Student: What is the target?

Tutor: A pentapeptide repeat-containing protein from Nostocaceae, possibly just one domain of it.

Student: Here is its sequence: MTAEELLERYACGERDFAGVDLNGVDLSSAELGRANLSGANLSGINLSRANLLFANLSGANLSYSKLGQAKFIGANLEGANVAEASVVGANFENANLRGTIGSFGHAHGCFYHNTVLPDGSICVEPYWEEG

And here is the starting 65-residue minibinder: MLTQTERDTLEELAERFADNEEASEIIAAVLANGDSDADVDIALKALFDFLSDFDFDFRRRRRRR

The two are predicted to dock like this:
């Protein structure tokens, strides 16, 4: 699926994109709030500055992705593969990262508050990753 | 329609931004429009735009208003 096709469907009201293949696609600054991308292949995707408020990314492959400054507020990333994802300045407030696989490659300045961390514990206090 | 989990998250954001009048109005609008998918999407876009400007200004700190 191309970036243009995805964004056109989203603009028409479609929200269910579970399992879609968007490997290496450029979706920087995309409007994807409340989208279901569960199980999607997003490896190498560019979602920098994207709106992912309340998106479902559970089980998605986000390895090697560019997620800088993306907003994941309220998003579900449970079980997602985040190996080597760059999340510089991303906002994970109220996001669910339980059971994520791998570690972020670059994470300075990303924000955690009320975030379920990979081990299932909750980051209750506001925290900006050291940069 | 907003789910209960989404409403709970929005109420937590409202507490975080309680002293910010613009943010409080935007979050209240999202909650008030929660019965319509189209209205919710418009209101969430406004919240996203606010957060994008807020998070950018916060990281720059010296330029924050």
């Amino acid at each position: 699926m191309t970036a243009e096709e995805l964004l056109e469907r989203y603009a028409c009201g479609e929200r269910d994109f579970a399992g879609v293949d968007l490997n290496g696609v450029d979706l920087s600054s995309a409007e994807l709030g409340r989208a279901n991308l569960s199980g999607a292949n997003l490896s190498g995707i560019n979602l920098s500055r994207a709106n992912l408020l309340f998106a479902n990314l559970s089980g998605a492959n986000l390895s090697y992705s560019k997620l800088g400054q993306a907003k994941f507020i309220g998003a579900n990333l449970e079980g997602a593969n985040v190996a080597e994802a760059s999340v510089v300045g991303a906002n994970f407030e109220n996001a669910n990262l339980r059971g994520t696989i791998g570690s972020f490659g670059h994470a300075h300045g990303c924000f955690y508050h009320n975030t379920v961390l990979p081990d299932g514990s909750i980051c209750v206090e506001p925290y900006w990753e050291e940069g | 329609m907003l789910t209960q989990t989404e409403r709970d998250t929005l109420e937590e954001l409202a507490e975080r931004f309680a002293d910010n009048e613009e943010a409080s109005e935007i979050i209240a609008a999202v909650l008030a429009n929660g019965d319509s998918d189209a209205d919710v999407d418009i209101a969430l876009k406004a919240l996203f735009d606010f957060l994008s400007d807020f998070d950018f200004d916060f990281r720059r700190r010296r330029r924050r208003r």

Where does it sit?

Tutor: Its first and third helices lie across target loops bearing hydrophobic Leu53, Phe54 and Ile73 and charged Arg15, Glu31, Arg34, Lys71 and Glu93, near the strand residues Phe111 and Trp128. All structures here are modeled, so every effect on binding is a prediction, not a measurement.

Student: With that design as our template, the best so far, do R59K and R63F do anything to binding?

Tutor: Not really, they're predicted to be neutral. In the binder's tail, Lys59 gives up arginine's hydrogen bond to the target's Gly109 backbone, and position 63 has no steady contact either way. The template stays.

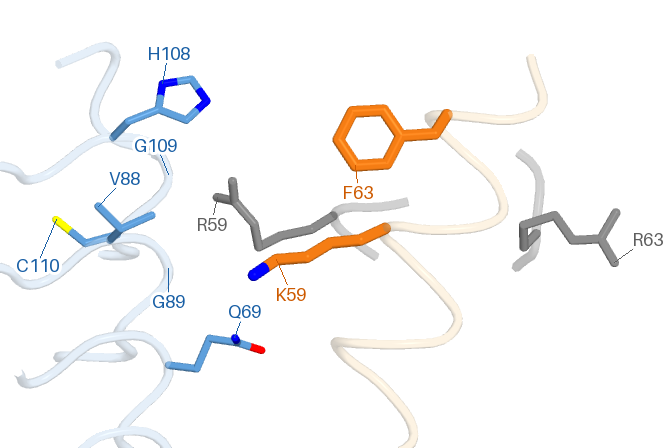
R59K and R63F near the target's Gln69, Gly89 and Gly109, with old side chains gray, new ones orange and target residues blue. Throughout, dashed lines are the polar contacts of just the one model drawn; some don't hold up in repeat predictions, and the text doesn't count them.

Student: Is the binder worse after E12S and L13H?

Tutor: Yes, it's predicted to bind far worse. In helix 1, Ser12 keeps a hydrogen bond to the target's Asn114 but loses the one to Asn94. His13 still meets the target's Ile73 and Glu93, even hydrogen-bonding to the latter, but a polar ring may suit Ile73 less than leucine does.

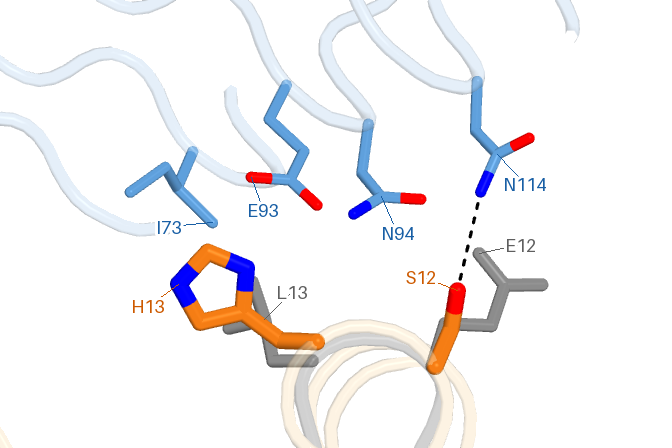
L13H and E12S beside the target's Ile73, Glu93, Asn94 and Asn114.

Student: True or false: D37N with D55L weakens the binder.

Tutor: True, it becomes far weaker in the model. Helix 3 loses its salt bridges from Asp37 to the target's Arg34 and from Asp55 to Lys71, plus Asp55's hydrogen bond to Asn91. Leu55 rests against the target's Phe111 instead, apparently poor compensation.

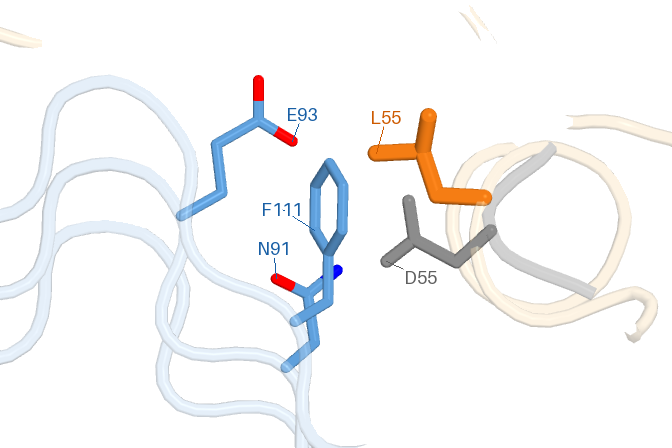
D55L near the target's Asn91, Glu93 and Phe111, with the old binder laid onto the new pose.

Student: Which direction does binding move with R16Q and F48Y?

Tutor: Downward, by prediction. Neutral Gln16 loses arginine's salt bridge to the target's Glu93 and its packing on Phe111. Tyr48 gains a hydrogen bond to the target's Arg49 backbone but leaves Leu53. Either loss could be responsible.

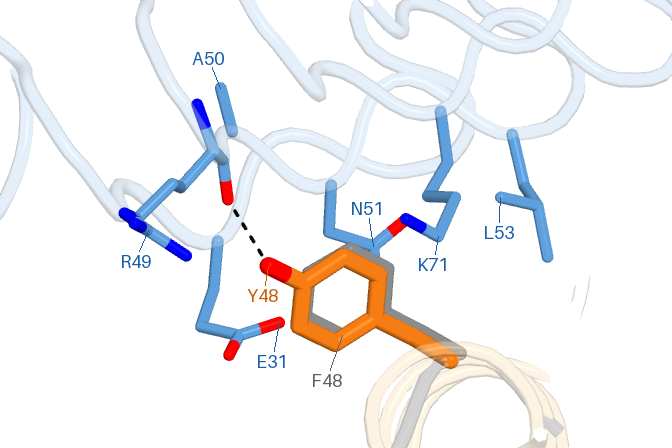
F48Y among the target's Arg49, Ala50, Asn51, Leu53 and Lys71.

Student: Are L2F and V40F likely to strengthen binding?

Tutor: No, they're expected to weaken it. Phe2 finds no steady partner, while Phe40 lies against the target's Arg34 as valine does. The binder's Asp41 loses its salt bridge to that arginine, though whether this explains the decline is unclear.

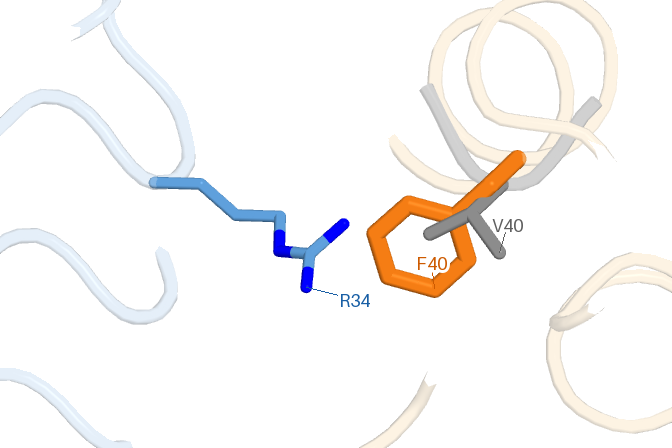
V40F beside the target's Arg34.

Student: Do T5H, L51V and R63F change binding at all?

Tutor: Yes, they're predicted to strengthen it, and this becomes the template. His5 hydrogen-bonds to the target's Gly74 backbone, where threonine has no steady contact. The shorter Val51 keeps leucine's contact with the target's Ile73 and adds Lys71. Phe63 stays unengaged, but the binder's Arg62 now pairs with the target's Glu130. Any of these gains may help, despite the bridge from Asp41 to the target's Arg34 dropping out here too.

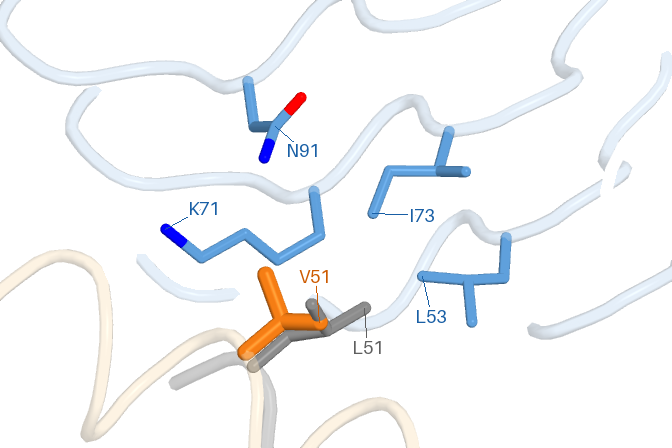
L51V near the target's Leu53, Lys71, Ile73 and Asn91.

Student: Is the binder worse than this template after L2Q, K45E and L47W?

Tutor: Yes, far worse in the prediction. Lys45 forms a salt bridge with the target's Glu31, whereas Glu45 puts a like charge there, as does the binder's Asp49. Repulsion is a plausible cause. Trp47 keeps leucine's contact with the target's Leu53, and position 2 still only grazes Arg34.

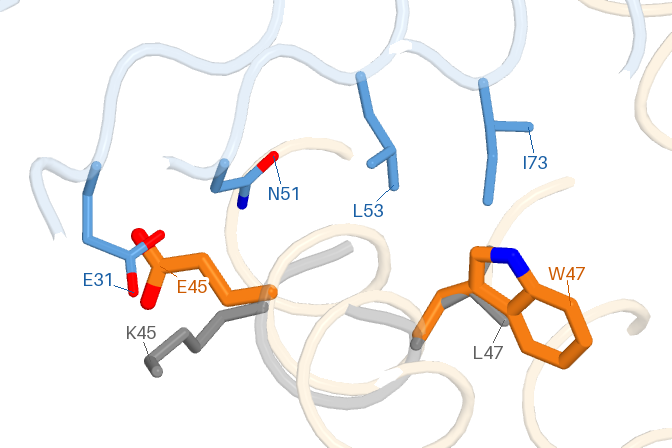
K45E and L47W near the target's Glu31, Asn51 and Leu53.

Student: True or false: R16F, V40Y and L44G make a weaker binder.

Tutor: True, predicted binding is far weaker, with no reliable pose to inspect. In the template, Arg16 pairs with the target's Glu93, Val40 touches Arg34, and Leu44 covers Arg34 and Phe54. Phenylalanine cannot form that salt bridge, and glycine both removes packing and tends to destabilize helices.

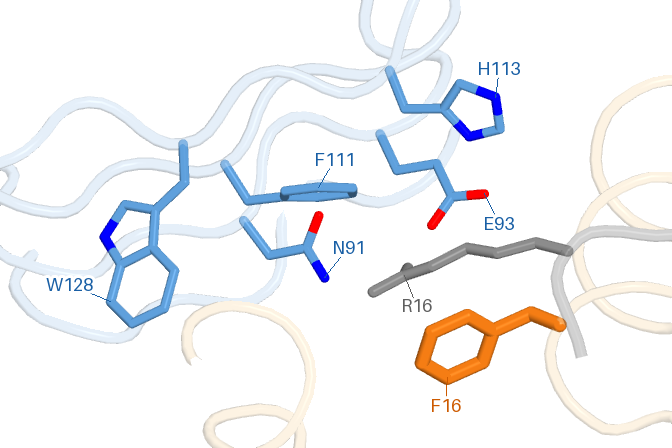
R16F with the target's Glu93, Phe111 and His113.

Student: Which way does binding go with V40D and D55Y?

Tutor: Sharply downward in the model, again without a trustworthy pose. Asp40 puts a charge where valine packs against the target's Arg34, and Tyr55 cannot replace aspartate's salt bridge to Lys71. Their separate effects are unknown.

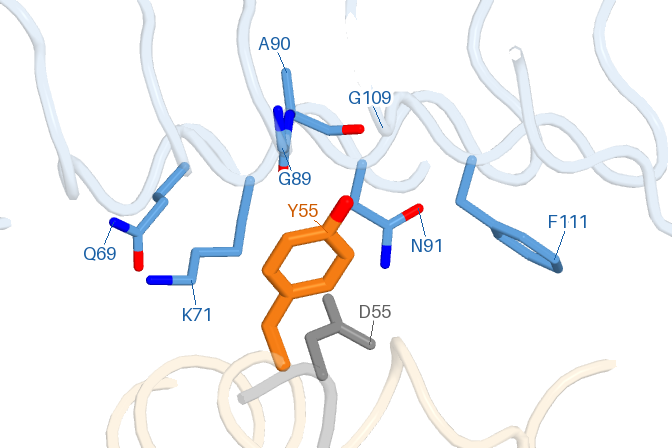
D55Y with the target's Lys71, Asn91 and Phe111.

Student: Are E6K, V51G and D55E likely to strengthen binding?

Tutor: No, they're predicted to weaken it greatly, and the binder's placement is uncertain. Lys6 reverses a charge that pairs with the target's Arg34, and Gly51 removes the side chain touching Lys71 and Ile73. Glu55 keeps its charge but adds length, and cannot be judged in this company.

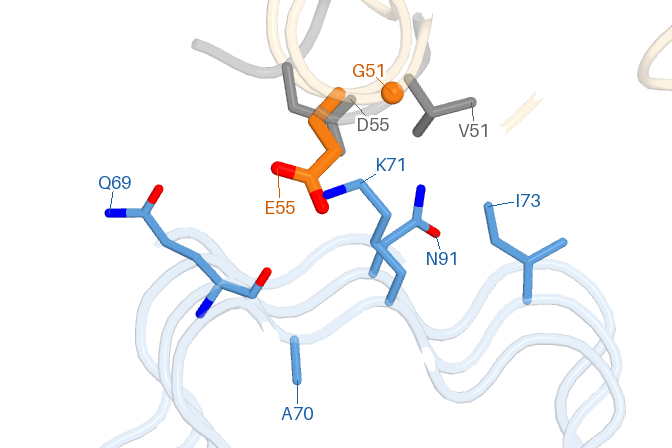
D55E and V51G with the target's Lys71, Ile73 and Asn91.

Student: Do T9V and E12K do anything to binding?

Tutor: Yes, modeled binding strengthens, and both join the template. Val9 swaps threonine's hydroxyl for a methyl, keeping the target's Phe54 and Asn94 and adding Gly74, which plausibly suits this partly hydrophobic patch. Lys12 gives up glutamate's hydrogen bonds to the target's Asn94 and Asn114, so those look dispensable. The binder's Asp41 also regains its bridge to the target's Arg34.

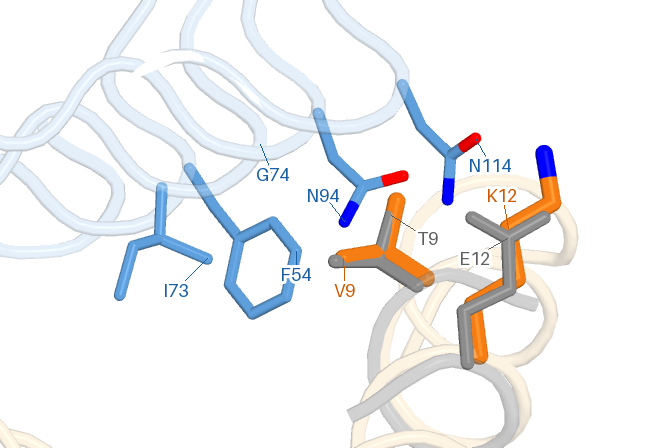
T9V and E12K near the target's Phe54, Gly74, Asn94 and Asn114.

Student: Is the binder worse after D37N and F48H?

Tutor: Yes, it's expected to bind worse. Binder positions 37 and 41 both lose their salt bridges to the target's Arg34. His48 retains phenylalanine's neighbors, the target's Ala50, Asn51, Leu53 and Lys71, but offers them a smaller, more polar ring.

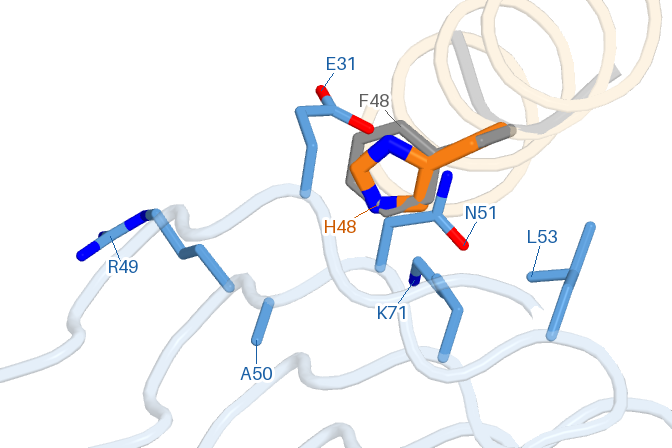
F48H among the target's Ala50, Asn51, Leu53 and Lys71.

Student: True or false: D41N, F48Q and D55A weaken the binder.

Tutor: True, and the predicted drop is large. Asn41 trades salt bridges with the target's Arg15 and Arg34 for a hydrogen bond to Arg34. Gln48 hydrogen-bonds to the target's Gly33 and Asn51 but leaves Ala50 and Lys71, while Ala55 holds nothing steadily. The new hydrogen bonds seem not to repay the lost charge pairs and aromatic packing.

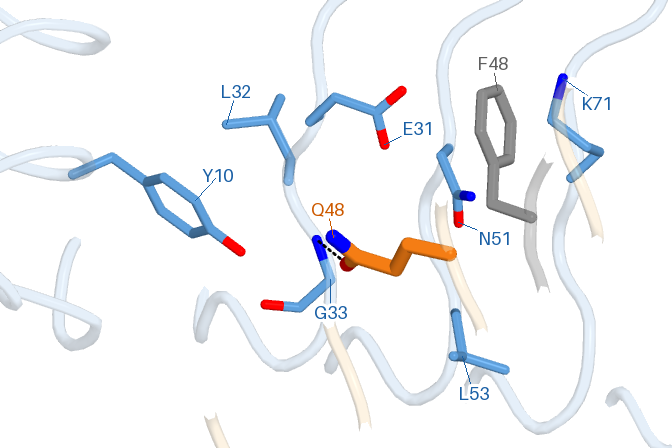
F48Q near the target's Gly33, Asn51, Leu53 and Lys71.

Student: Which direction does binding move with M1G, L47F and R59K?

Tutor: Upward, the model says, so all three enter the template. Gly1 keeps the hydrogen bond to the target's Arg34, which uses the binder's backbone. Phe47 offers the target's Leu53 a broader hydrophobic face than leucine does. Lys59 hydrogen-bonds to the target's Gly89 backbone, which arginine only brushes in the preceding template. R59K also appears in the earlier neutral variant, so its share is uncertain.

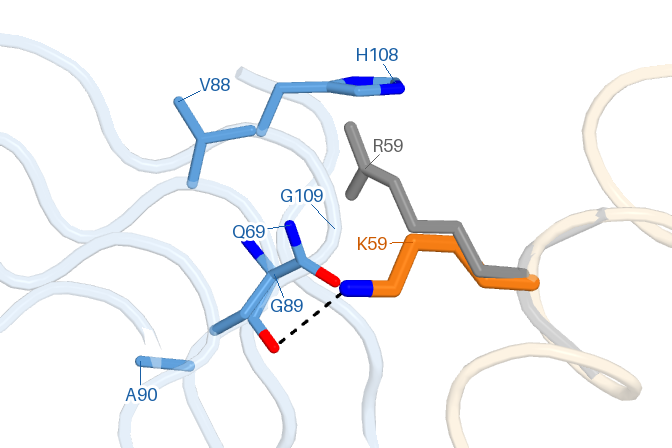
R59K near the target's Val88, Gly89, His108 and Gly109.

Student: Are A14L and F58P likely to strengthen binding?

Tutor: Yes, the prediction improves, and both are carried forward. The contacts don't explain it: position 14 has no steady target partner either way, Pro58 loses phenylalanine's packing on the target's Trp128, and His5 loses its bond to the target's Gly74. An effect on the binder's own shape is possible.

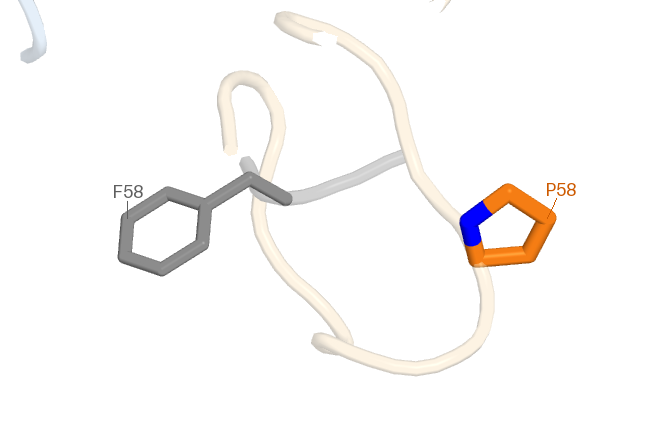
F58P, with the old binder laid onto the new pose and no target residue close enough to draw.

Student: Do F47I and R64F affect binding at all?

Tutor: Yes, they're predicted to weaken it. Ile47 still touches the target's Leu53, position 64 remains unengaged, and the binder's His5 and Val9 even regain the target's Gly74. Phenylalanine may fit Leu53 better than branched isoleucine, but the contacts don't settle it.

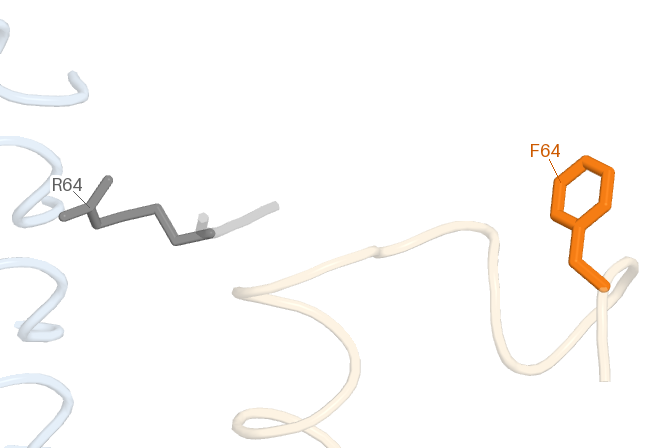
R64F, with the old binder laid onto the new pose and no target residue close enough to draw.

Student: Is the binder worse after F48H, R64H and R65Q?

Tutor: Yes, its computed binding is worse. His48 loses the target's Ala50, and the binder's Asp55 loses its bridge to Lys71. Positions 64 and 65 have no steady contact before or after. New packing by the binder's Phe56 on Lys71 and Arg61 on the target's Trp128 apparently falls short.

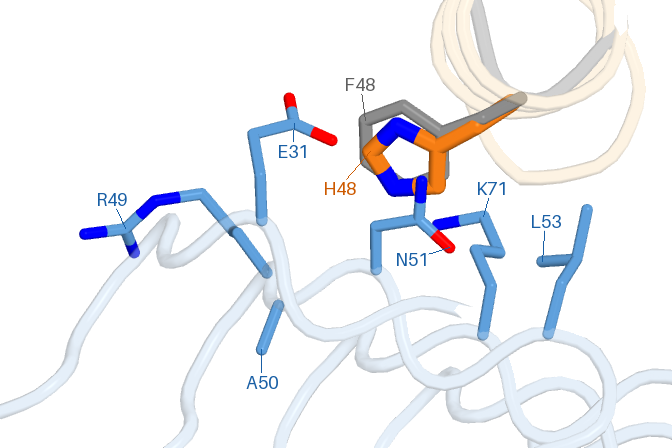
F48H beside the target's Ala50, Asn51, Leu53 and Lys71.

Student: True or false: F48H with P58D makes a weaker binder.

Tutor: True, far weaker by prediction. His48 again lets go of the target's Ala50, and Asp58 merely skims Trp128, where proline has no steady contact. These small changes don't account for the size of the drop.

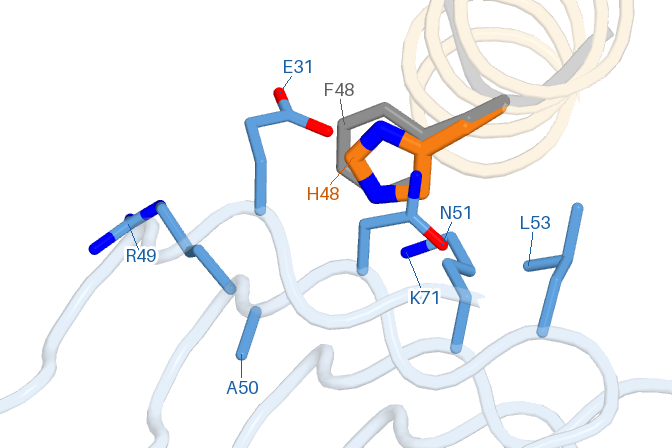
F48H near the target's Arg49, Ala50, Asn51 and Leu53.

Student: Which way does binding move with D37N, F48H and S52A?

Tutor: Steeply downward in the model. Asn37 reduces a salt bridge with the target's Arg34 to a hydrogen bond, His48 loses Ala50, and Ala52 grazes Lys71 just as serine does. Every variant replacing the binder's Phe48 fares worse, which suggests it matters, though none changes it alone.

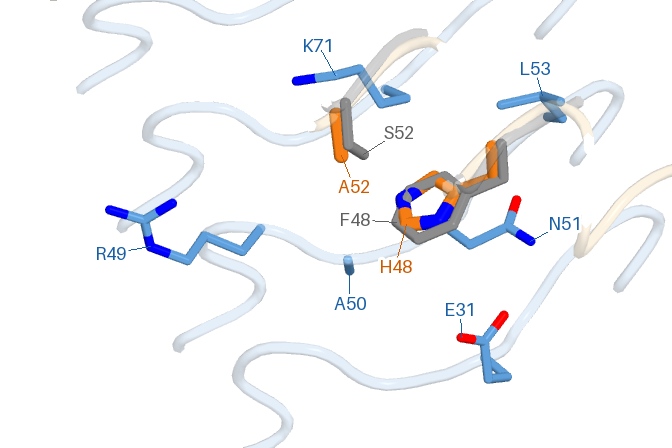
F48H and S52A near the target's Ala50, Asn51, Leu53 and Lys71.

Student: So which design is best overall?

Tutor: The template carrying M1G, T5H, T9V, E12K, A14L, L47F, L51V, F58P, R59K and R63F. It is predicted to bind far better than the start, with a confidently modeled interface.

Its sequence is: GLTQHERDVLEKLLERFADNEEASEIIAAVLANGDSDADVDIALKAFFDFVSDFDFDPKRRRFRR

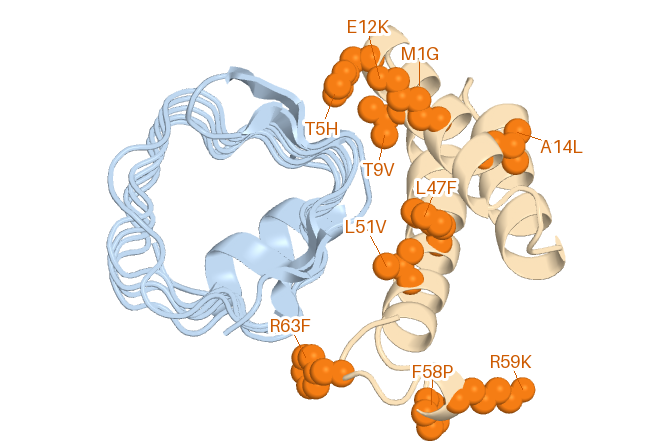
The whole final complex, with the target pale blue, the binder pale orange and side chains that differ from the start as orange spheres.

Student: What does this target want from a binder?

Tutor: The predictions favor a hydrophobic center: binder Val9, Leu10 and Leu44 on the target's Phe54, Leu13 and Val51 on Ile73, and Phe47 and Phe48 on Leu53. Around it they favor matched charges: acidic Glu6, Asp37 and Asp41 toward the target's Arg34, with Asp41 also reaching Arg15, then Asp55 toward Lys71, and basic Lys45 and Arg16 toward Glu31 and Glu93.

They disfavor neutralizing or reversing those charges, polar replacements at binder positions 13 and 48, glycine at 44 or 51, and aromatic or acidic residues at 40. The tail's contacts with the target appear less important. Since the mutations always come in groups, each preference for a single position remains an inference.